# Nanobody substitutions against a DUF2188 domain-containing protein

The target is a DUF2188 domain-containing protein from Mycobacteriaceae.

Target sequence: MVTYLLSESTEGWVLYDDAGRTALLPGDLNTVLLDAAKVMRENGDQVHGGWTAVPGTEVQTLRFLPR

Starting nanobody, numbered sequentially along its chain: QVQLVESGGGLVQPGGSLRLSCAASGIISSLNTMGWYRQAPGKQRELVARSLTGGVTTYADSVKGRFTISRDNDKSTVYLQMNSLKPEDTAVYYCNIIQFDLEEITSPESWGQGTQVTVSS

Backbone model:
């Protein structure tokens, strides 16, 4: 099961996966959520699910929870 | 079709408080942002505060520390607690929802009709 995170940065949001891949997704969260889904699908992963805040992180971070 | 019902606007003196509410009804995606924008006469509509399902929030710099957004995801309702109100907060406040469909790569947007907030001595 592939785990994805999105973490806020100065230039946008960075998408991370458990395979060590990263992608910088410029723009605000409303743009980034769709772009993250495109990258995940391009990587061969399912996009059915949602993003949930990860508490206690230094920067705002979301975890993808597959359905 | 999502309908947004806003309430809580009004006239208040500087330094006062108001609490805005916005309830969304209809078919609502589990992943959405709800938020508040405002528009004063002759100005562009600007973001005030926004909340994603699951807890991430964003505030305009001009309201940080004075306004607090919160949401009740079970009721698809967002609240804006506005404290320490200033005359420059006078505007029509609009509720907004963006619903994400990650499979179809769509994010349709809906707006409320707006509620007037007037801060004057």
């Amino acid at each position: 099961m592939v785990t994805y995170l999105l973490s806020e940065s100065t230039e946008g949001w960075v998408l991370y996966d458990d395979a060590g891949r990263t992608a910088l997704l410029p723009g605000d969260l409303n743009t980034v959520l769709l772009d993250a889904a495109k990258v995940m699908r391009e990587n061969g992963d399912q996009v059915h699910g949602g993003w949930t805040a990860v508490p206690g992180t230094e920067v705002q971070t979301l975890r993808f929870l597959p359905r | 079709q999502v309908q947004l019902v806003e309430s809580g606007g009004g006239l208040v003196q500087p330094g006062g408080s108001l609490r805005l509410s916005c309830a969304a009804s209809g078919i609502i995606s589990s992943l959405n942002t709800m938020g508040w924008y405002r528009q004063a006469p002759g100005k562009q509509r600007e973001l005030v505060a926004r909340s994603l399902t699951g807890g991430v929030t964003t505030y305009a710099d001009s309201v940080k520390g004075r306004f607090t957004i919160s949401r009740d995801n079970d009721k698809s309702t967002v609240y804006l607690q506005m404290n320490s109100l200033k005359p420059e907060d006078t505007a029509v406040y609009y509720c907004n929802i963006i619903q994400f469909d990650l499979e179809e790569i769509t994010s349709p947007e809906s707006w409320g009709q707006g509620t007037q907030v007037t801060v004057s001595s």

All structures here are computer models, and all effects on binding are predicted from those models rather than measured.

## p.Gly54Asp + p.Ile98Leu

The binder's Gly54, in CDR2, forms a backbone-to-backbone hydrogen bond with target Ala53, while its Ile98, in CDR3, rests against target Asn30. Replacing both is predicted to destabilize the complex severely. No reliable binding mode emerges. Aspartate may crowd the close backbone approach, or leucine's different branching may fit poorly.

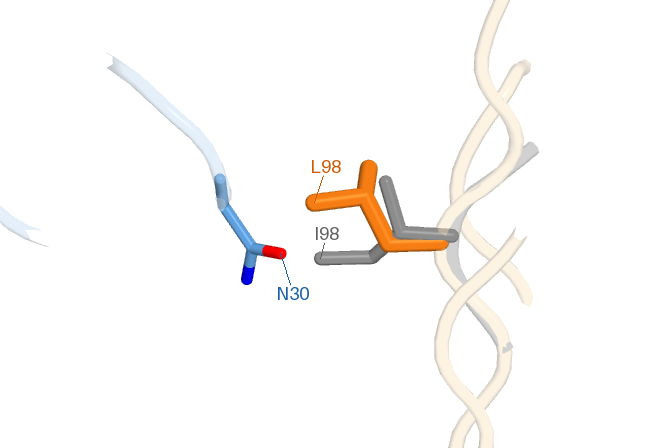
The p.Ile98Leu substitution near target Asn30, overlaid on the earlier design's pose, with the old side chain gray, the new one orange and target residues blue. In every panel, a dashed line is a polar contact in that particular model; the description keeps to bonds found in a majority of the models.

## p.Thr33Tyr + p.Phe100Ser + p.Ile105Tyr

Binder Thr33, in CDR1, hydrogen-bonds to target Asn30. In CDR3, Phe100 covers target Asn30, Leu33 and Leu34, and Ile105 meets target Leu34, Ala37 and Lys38. This candidate is a far poorer predicted binder, and its placement is uncertain. Removing one ring and adding two elsewhere probably spoils the fit along this target helix.

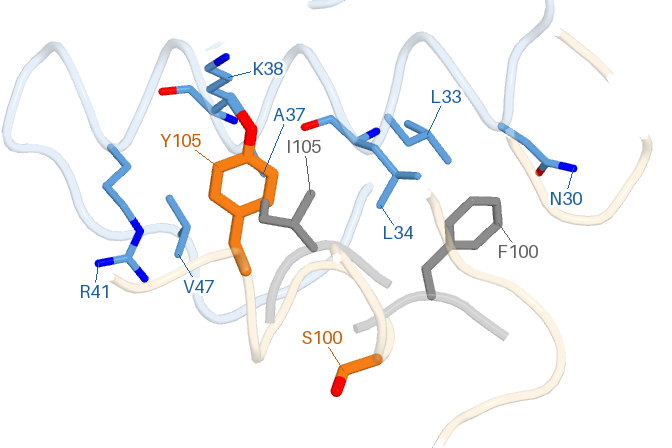
The p.Ile105Tyr and p.Phe100Ser substitutions beside target Asn30, Leu33, Leu34, Ala37 and Lys38.

## p.Val56Ile + p.Ile98Leu

The binder's Val56 touches target Leu62, and its Ile98 touches target Asn30. Though conservative, the pair is expected to hurt badly, leaving no dependable model of the complex. Leu98 now appears in two unfavorable candidates, which makes it a suspect without isolating its effect.

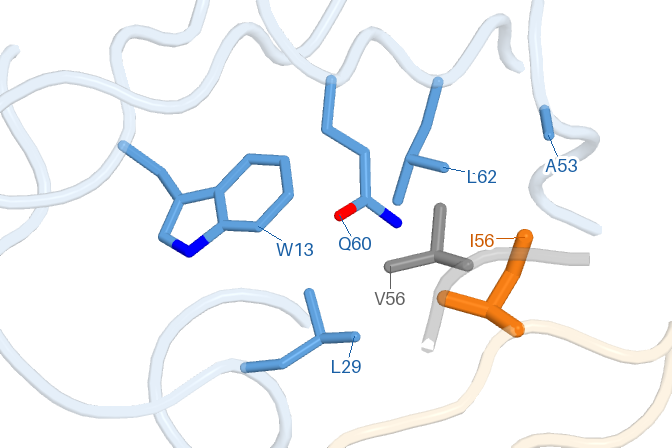
The p.Val56Ile substitution near target Trp13, Ala53, Gln60 and Leu62.

## p.Gly55Asn

Binder Gly55 only grazes target Ala53. Asparagine here is expected to reduce affinity sharply, and the binder finds no convincing position. So little contact cannot explain the loss. The CDR2 turn may accommodate asparagine's size or backbone preferences poorly.

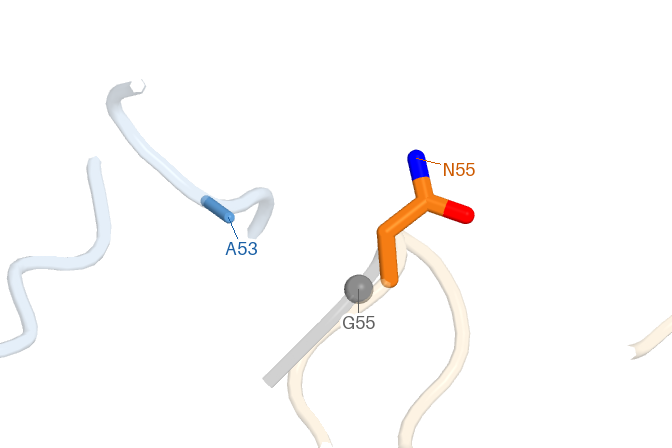
The p.Gly55Asn substitution beside target Ala53.

## p.Thr53Ala + p.Gly54Tyr + p.Ser107Glu

On the binder, Thr53 brushes target Trp51, Gly54 bonds to the backbone of target Ala53, and Ser107 lies against target Leu34. Together the substitutions are predicted to impair binding greatly. With no trustworthy pose, the cause is open: tyrosine may obstruct the target strand, or glutamate may put charge against a nonpolar surface.

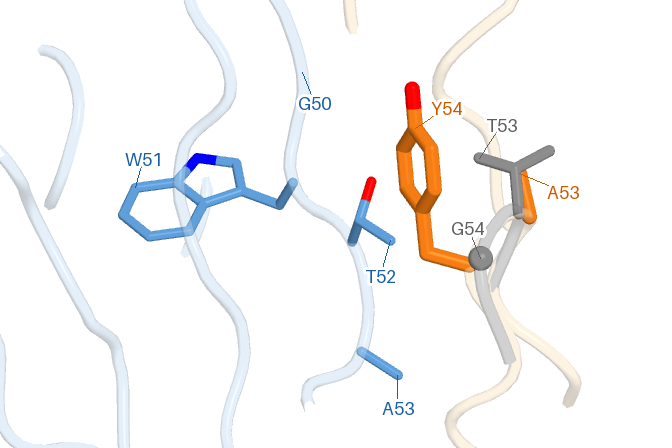
The p.Gly54Tyr and p.Thr53Ala substitutions near target Trp51 and Ala53, overlaid on the earlier design's pose.

## p.Arg50Asn + p.Val56Ile + p.Pro108Glu

Binder Arg50 skims target Asp28 and Asn30, binder Val56 touches target Leu62, and binder Pro108 has no persistent target contact. The combination is predicted to stabilize the complex, and all three substitutions carry forward.

Asn50 hydrogen-bonds to target Asn30, and Ile56 reaches target Ala53 and Gln60 as well as Leu62. Glu108 still makes no lasting contact. Elsewhere, binder Thr33 settles against target Asn30, while binder Leu31 loosens from target Trp51. A short amide may suit the polar site better than a long arginine, but the credit cannot be divided. Ile56 is evidently tolerated here, which adds to the suspicion of Leu98.

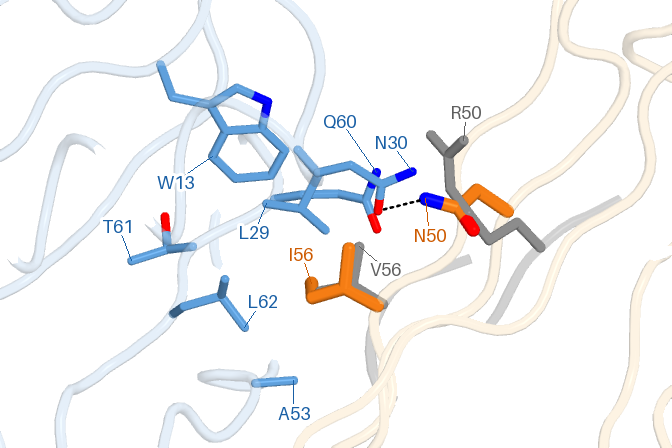
The p.Val56Ile and p.Arg50Asn substitutions with target Asn30, Ala53, Gln60 and Leu62.

## p.Ile98Val

The binder's Ile98 sits against target Asn30. Valine is expected to enhance affinity, and this candidate becomes the best design so far. Val98 keeps the contact, although binder Asn50 loses its hydrogen bond to the same target residue. The contacts therefore do not explain the gain. A snug site favoring a small, β-branched side chain would fit both this result and those with leucine.

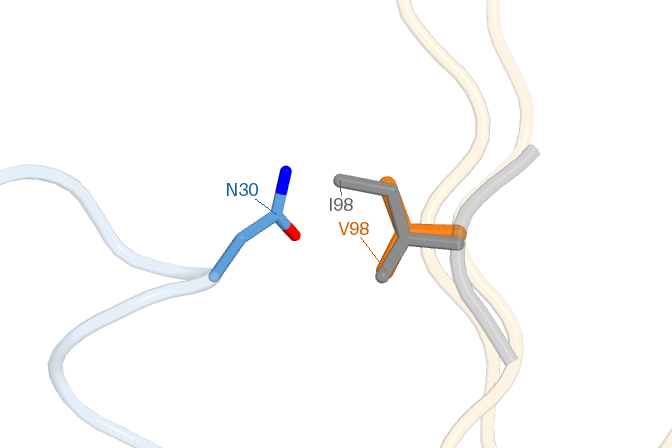
The p.Ile98Val substitution against target Asn30.

## p.Ile105Asn

Binder Ile105 lies along the target helix at Leu34, Ala37, Lys38 and Arg41. The asparagine candidate is a much poorer predicted binder. It adopts a different pose, with Asn105 only lightly touching target Leu33, Gly49, Gly50 and Trp51. Isoleucine probably anchors CDR3 by covering nonpolar surface, including the hydrocarbon stems of lysine and arginine, which an amide does poorly.

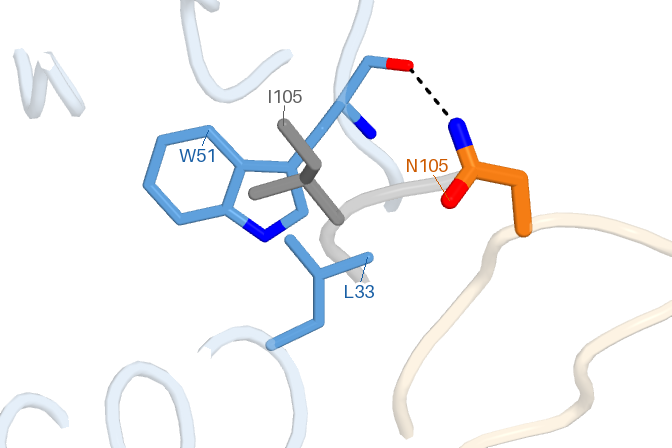
The p.Ile105Asn substitution near target Leu33 and Trp51, with the old binder overlaid on the new pose.

## p.Ile56Met + p.Phe100Tyr + p.Leu102Val

Binder Ile56 nestles among target Trp13, Ala53, Gln60 and Leu62. Binder Phe100 covers target Asn30, Leu33 and Leu34, and binder Leu102 makes glancing contacts around target Ala37 and Trp51. A large loss of affinity is expected, and no credible pose is found. Tyrosine's hydroxyl may be unwelcome among the leucines, though either other substitution could contribute.

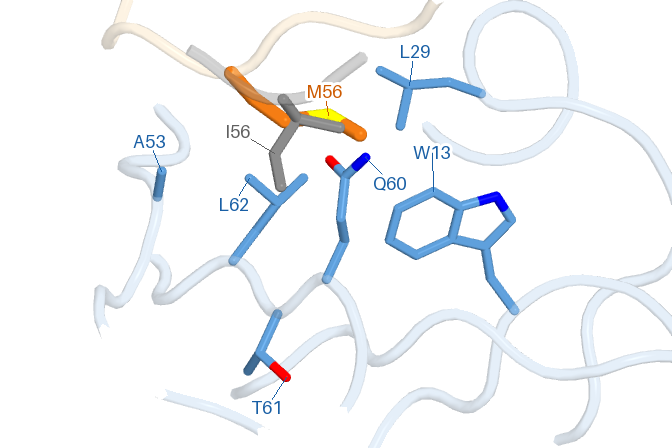
The p.Ile56Met substitution near target Trp13, Ala53, Gln60 and Leu62.

## p.Thr33Ile + p.Asn50Ile

The binder's Thr33 touches and hydrogen-bonds to target Asn30, while its Asn50 lies loosely by target Leu29 and Asn30. The two isoleucines are predicted to destabilize the complex greatly. The pose is unresolved, but neither new side chain can hydrogen-bond, so the target's amide plausibly loses its polar partners.

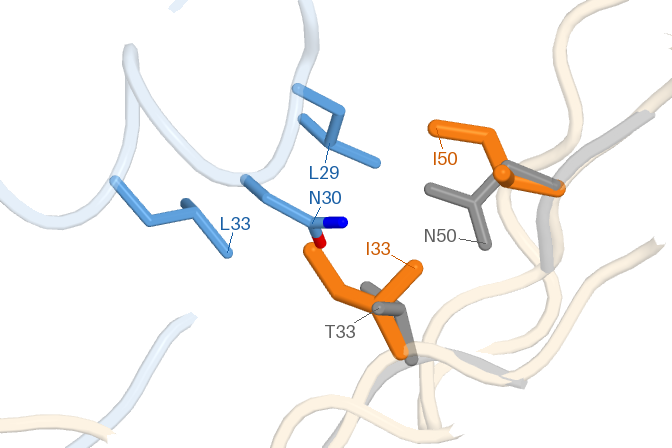
The p.Thr33Ile and p.Asn50Ile substitutions around target Leu29, Asn30 and Leu33, overlaid on the earlier design's pose.

## p.Thr57Ile + p.Glu103Lys + p.Thr106Ser

Through their backbones, binder Thr57 and Glu103 hydrogen-bond to target Gln60 and Arg41, respectively. Glu103 also leans on and hydrogen-bonds to target His48, and binder Thr106 grazes target Leu34. This set is expected to hurt substantially.

Both backbone bonds survive, and Ser106 keeps its light contact. Lys103 still touches target His48 but loses that hydrogen bond, and binder Ile105 slips off target Leu34. Reversing the charge beside the target's arginine and histidine is a likely contributor.

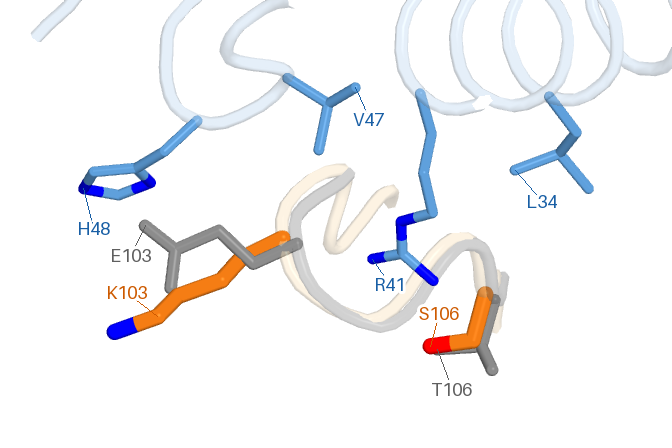
The p.Glu103Lys and p.Thr106Ser substitutions with target Leu34, Arg41, Val47 and His48.

## p.Thr33Tyr + p.Gly54Val + p.Ile56Thr

Binder Thr33 bonds to target Asn30, binder Gly54 now just brushes target Ala53, and binder Ile56 occupies the patch around target Trp13 and Leu62. The result is a far poorer predicted binder with no settled orientation. Added bulk at binder positions 33 and 54 may keep the surfaces apart.

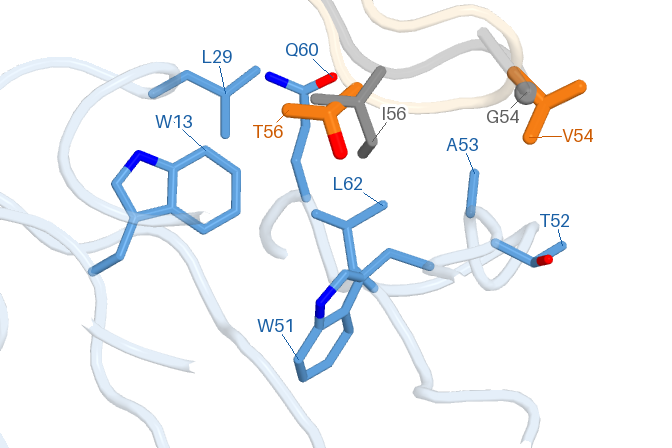
The p.Ile56Thr and p.Gly54Val substitutions near target Trp13, Ala53, Gln60 and Leu62, overlaid on the earlier design's pose.

## p.Ile56Ser

Binder Ile56 contacts target Trp13, Ala53, Gln60 and Leu62. Serine leaves predicted binding essentially unchanged, and the best design so far retains isoleucine. Ser56 gives up the packing but hydrogen-bonds to target Gln60. One interaction may offset the other, suggesting that this position need not be hydrophobic.

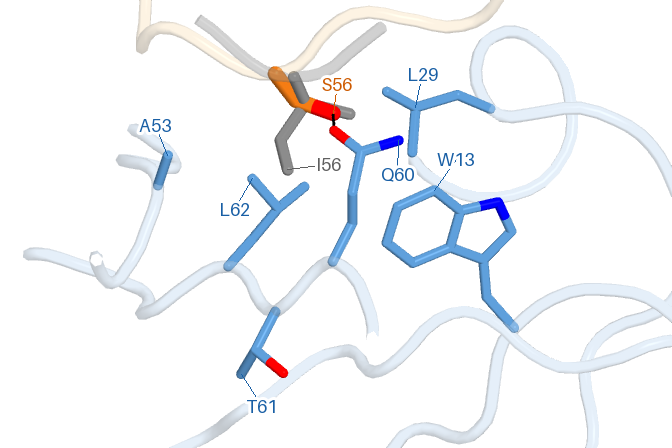
The p.Ile56Ser substitution near target Trp13, Ala53, Gln60 and Leu62.

## p.Thr33Trp + p.Asn50Gln + p.Gly54Trp

The binder's Thr33 bonds to target Asn30, its Asn50 skims target Leu29 and Asn30, and its Gly54 grazes target Ala53. Enlarging all three is predicted to impair binding severely. No reliable complex is modelled, probably because two tryptophans cannot fit where such small residues sit.

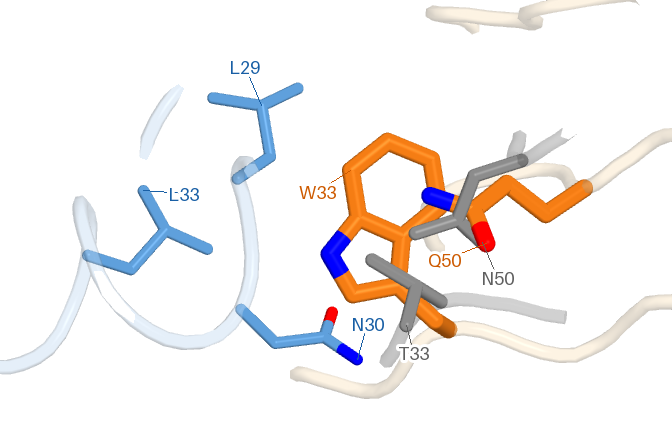
The p.Thr33Trp and p.Asn50Gln substitutions around target Leu29, Asn30 and Leu33.

## p.Leu31Ser + p.Phe100Asn + p.Glu103Arg

Binder Leu31 lightly touches target Trp51, binder Phe100 spans target Asn30, Leu33 and Leu34, and binder Glu103 bonds to target Arg41 and His48. These substitutions are expected to reduce affinity greatly, and the pose becomes uncertain. Losing the aromatic cover and bringing positive charge toward target Arg41 are both plausible causes.

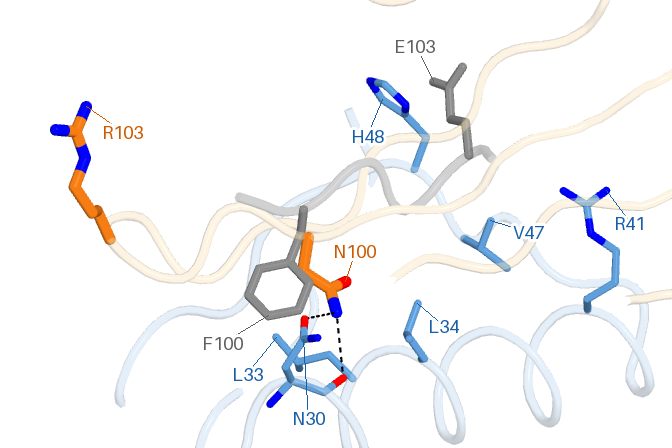
The p.Phe100Asn and p.Glu103Arg substitutions with target Leu33, Leu34, Arg41 and His48.

## p.Thr53Val + p.Val98Ile + p.Glu103Lys

On the binder, Thr53 brushes target Trp51, Val98 meets target Asn30, and Glu103 engages target Arg41 and His48. The candidate is predicted to destabilize the complex markedly.

Val53 gains contact with target Leu33, and Ile98 stays against target Asn30. Lys103 keeps the backbone bond to target Arg41 but leaves His48. CDR2 also loosens, as binder Leu52, Ile56 and Thr57 lose their respective interactions with target Leu62, Ala53 and Gln60. Charge reversal is again suspect, though undoing the favorable p.Ile98Val may add to the cost.

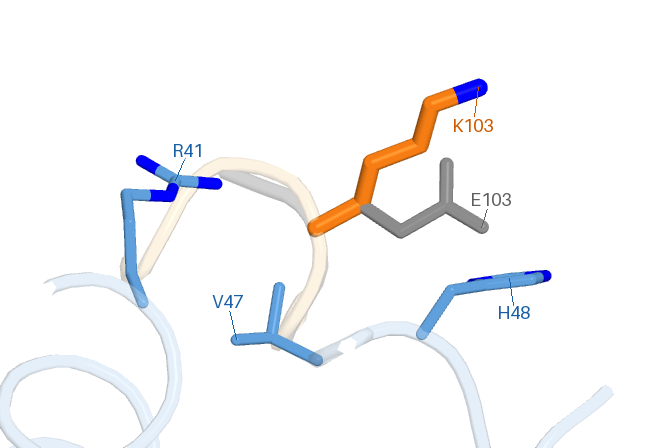
The p.Glu103Lys substitution near target Arg41, Val47 and His48.

## p.Gly55Ser + p.Thr58Glu

Binder Gly55 has no persistent target contact at this stage, and binder Thr58 skims target Glu8, Trp13 and Gln60. The pair is predicted to improve binding, and both substitutions are kept.

Glu58 lies against target Asp28 and Leu29 and hydrogen-bonds to the backbone of Leu29. Ser55 just touches target Ala53 and Gln60. Binder Asn50 regains its bond to target Asn30, and binder Glu103 adds contact with target Val47. Glutamate may cap the start of the target helix, where free backbone NH groups welcome a carboxylate, but its contribution is not isolated. Serine's small size may let it fit a turn that asparagine did not.

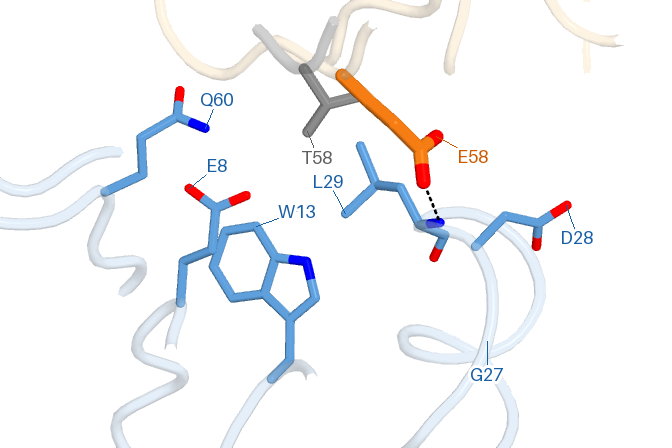
The p.Thr58Glu substitution with target Glu8, Trp13, Asp28, Leu29 and Gln60.

## The resulting design

The best design overall carries p.Arg50Asn + p.Gly55Ser + p.Val56Ile + p.Thr58Glu + p.Ile98Val + p.Pro108Glu. It is a far better predicted binder than the starting nanobody, and its interface is modelled with confidence.

Final sequence: QVQLVESGGGLVQPGGSLRLSCAASGIISSLNTMGWYRQAPGKQRELVANSLTGSITEYADSVKGRFTISRDNDKSTVYLQMNSLKPEDTAVYYCNIVQFDLEEITSEESWGQGTQVTVSS

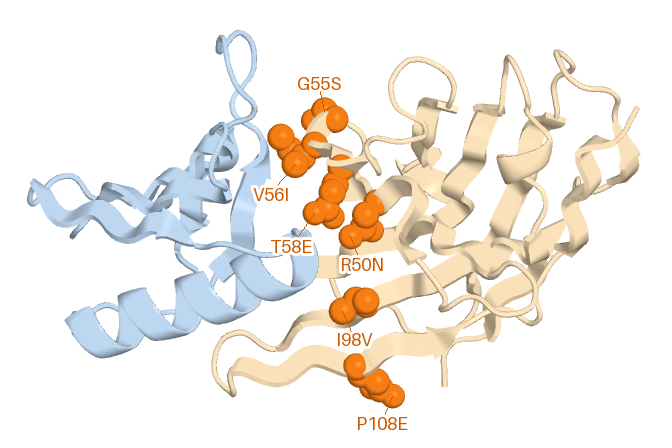
The whole final complex, with the target pale blue, the binder pale orange and side chains that differ from the start as orange spheres.

## What this target wants from a binder

The predictions favor nonpolar cover for the target helix at Leu33, Leu34 and Ala37, supplied by binder Leu52, Phe100, Leu102 and Ile105. The evidence is most direct at position 105, where asparagine alone is very costly. Around target Asn30, they favor compact binder residues: threonine at 33 and asparagine at 50 for hydrogen bonds, and valine at 98 for packing.

Binder glutamates are favored at 103, beside target Arg41 and His48, and at 58, by the backbone of target Leu29. Near target Gln60, binder Thr57 provides a backbone hydrogen bond, and position 56 accepts either isoleucine's packing or serine's hydrogen bond.

The predictions argue against asparagine at binder positions 55 and 105. With less certainty, since these changes occur only in combinations, they also discourage bulk at 33 and 54, leucine at 98, polar replacements for Phe100 and positive charge at 103.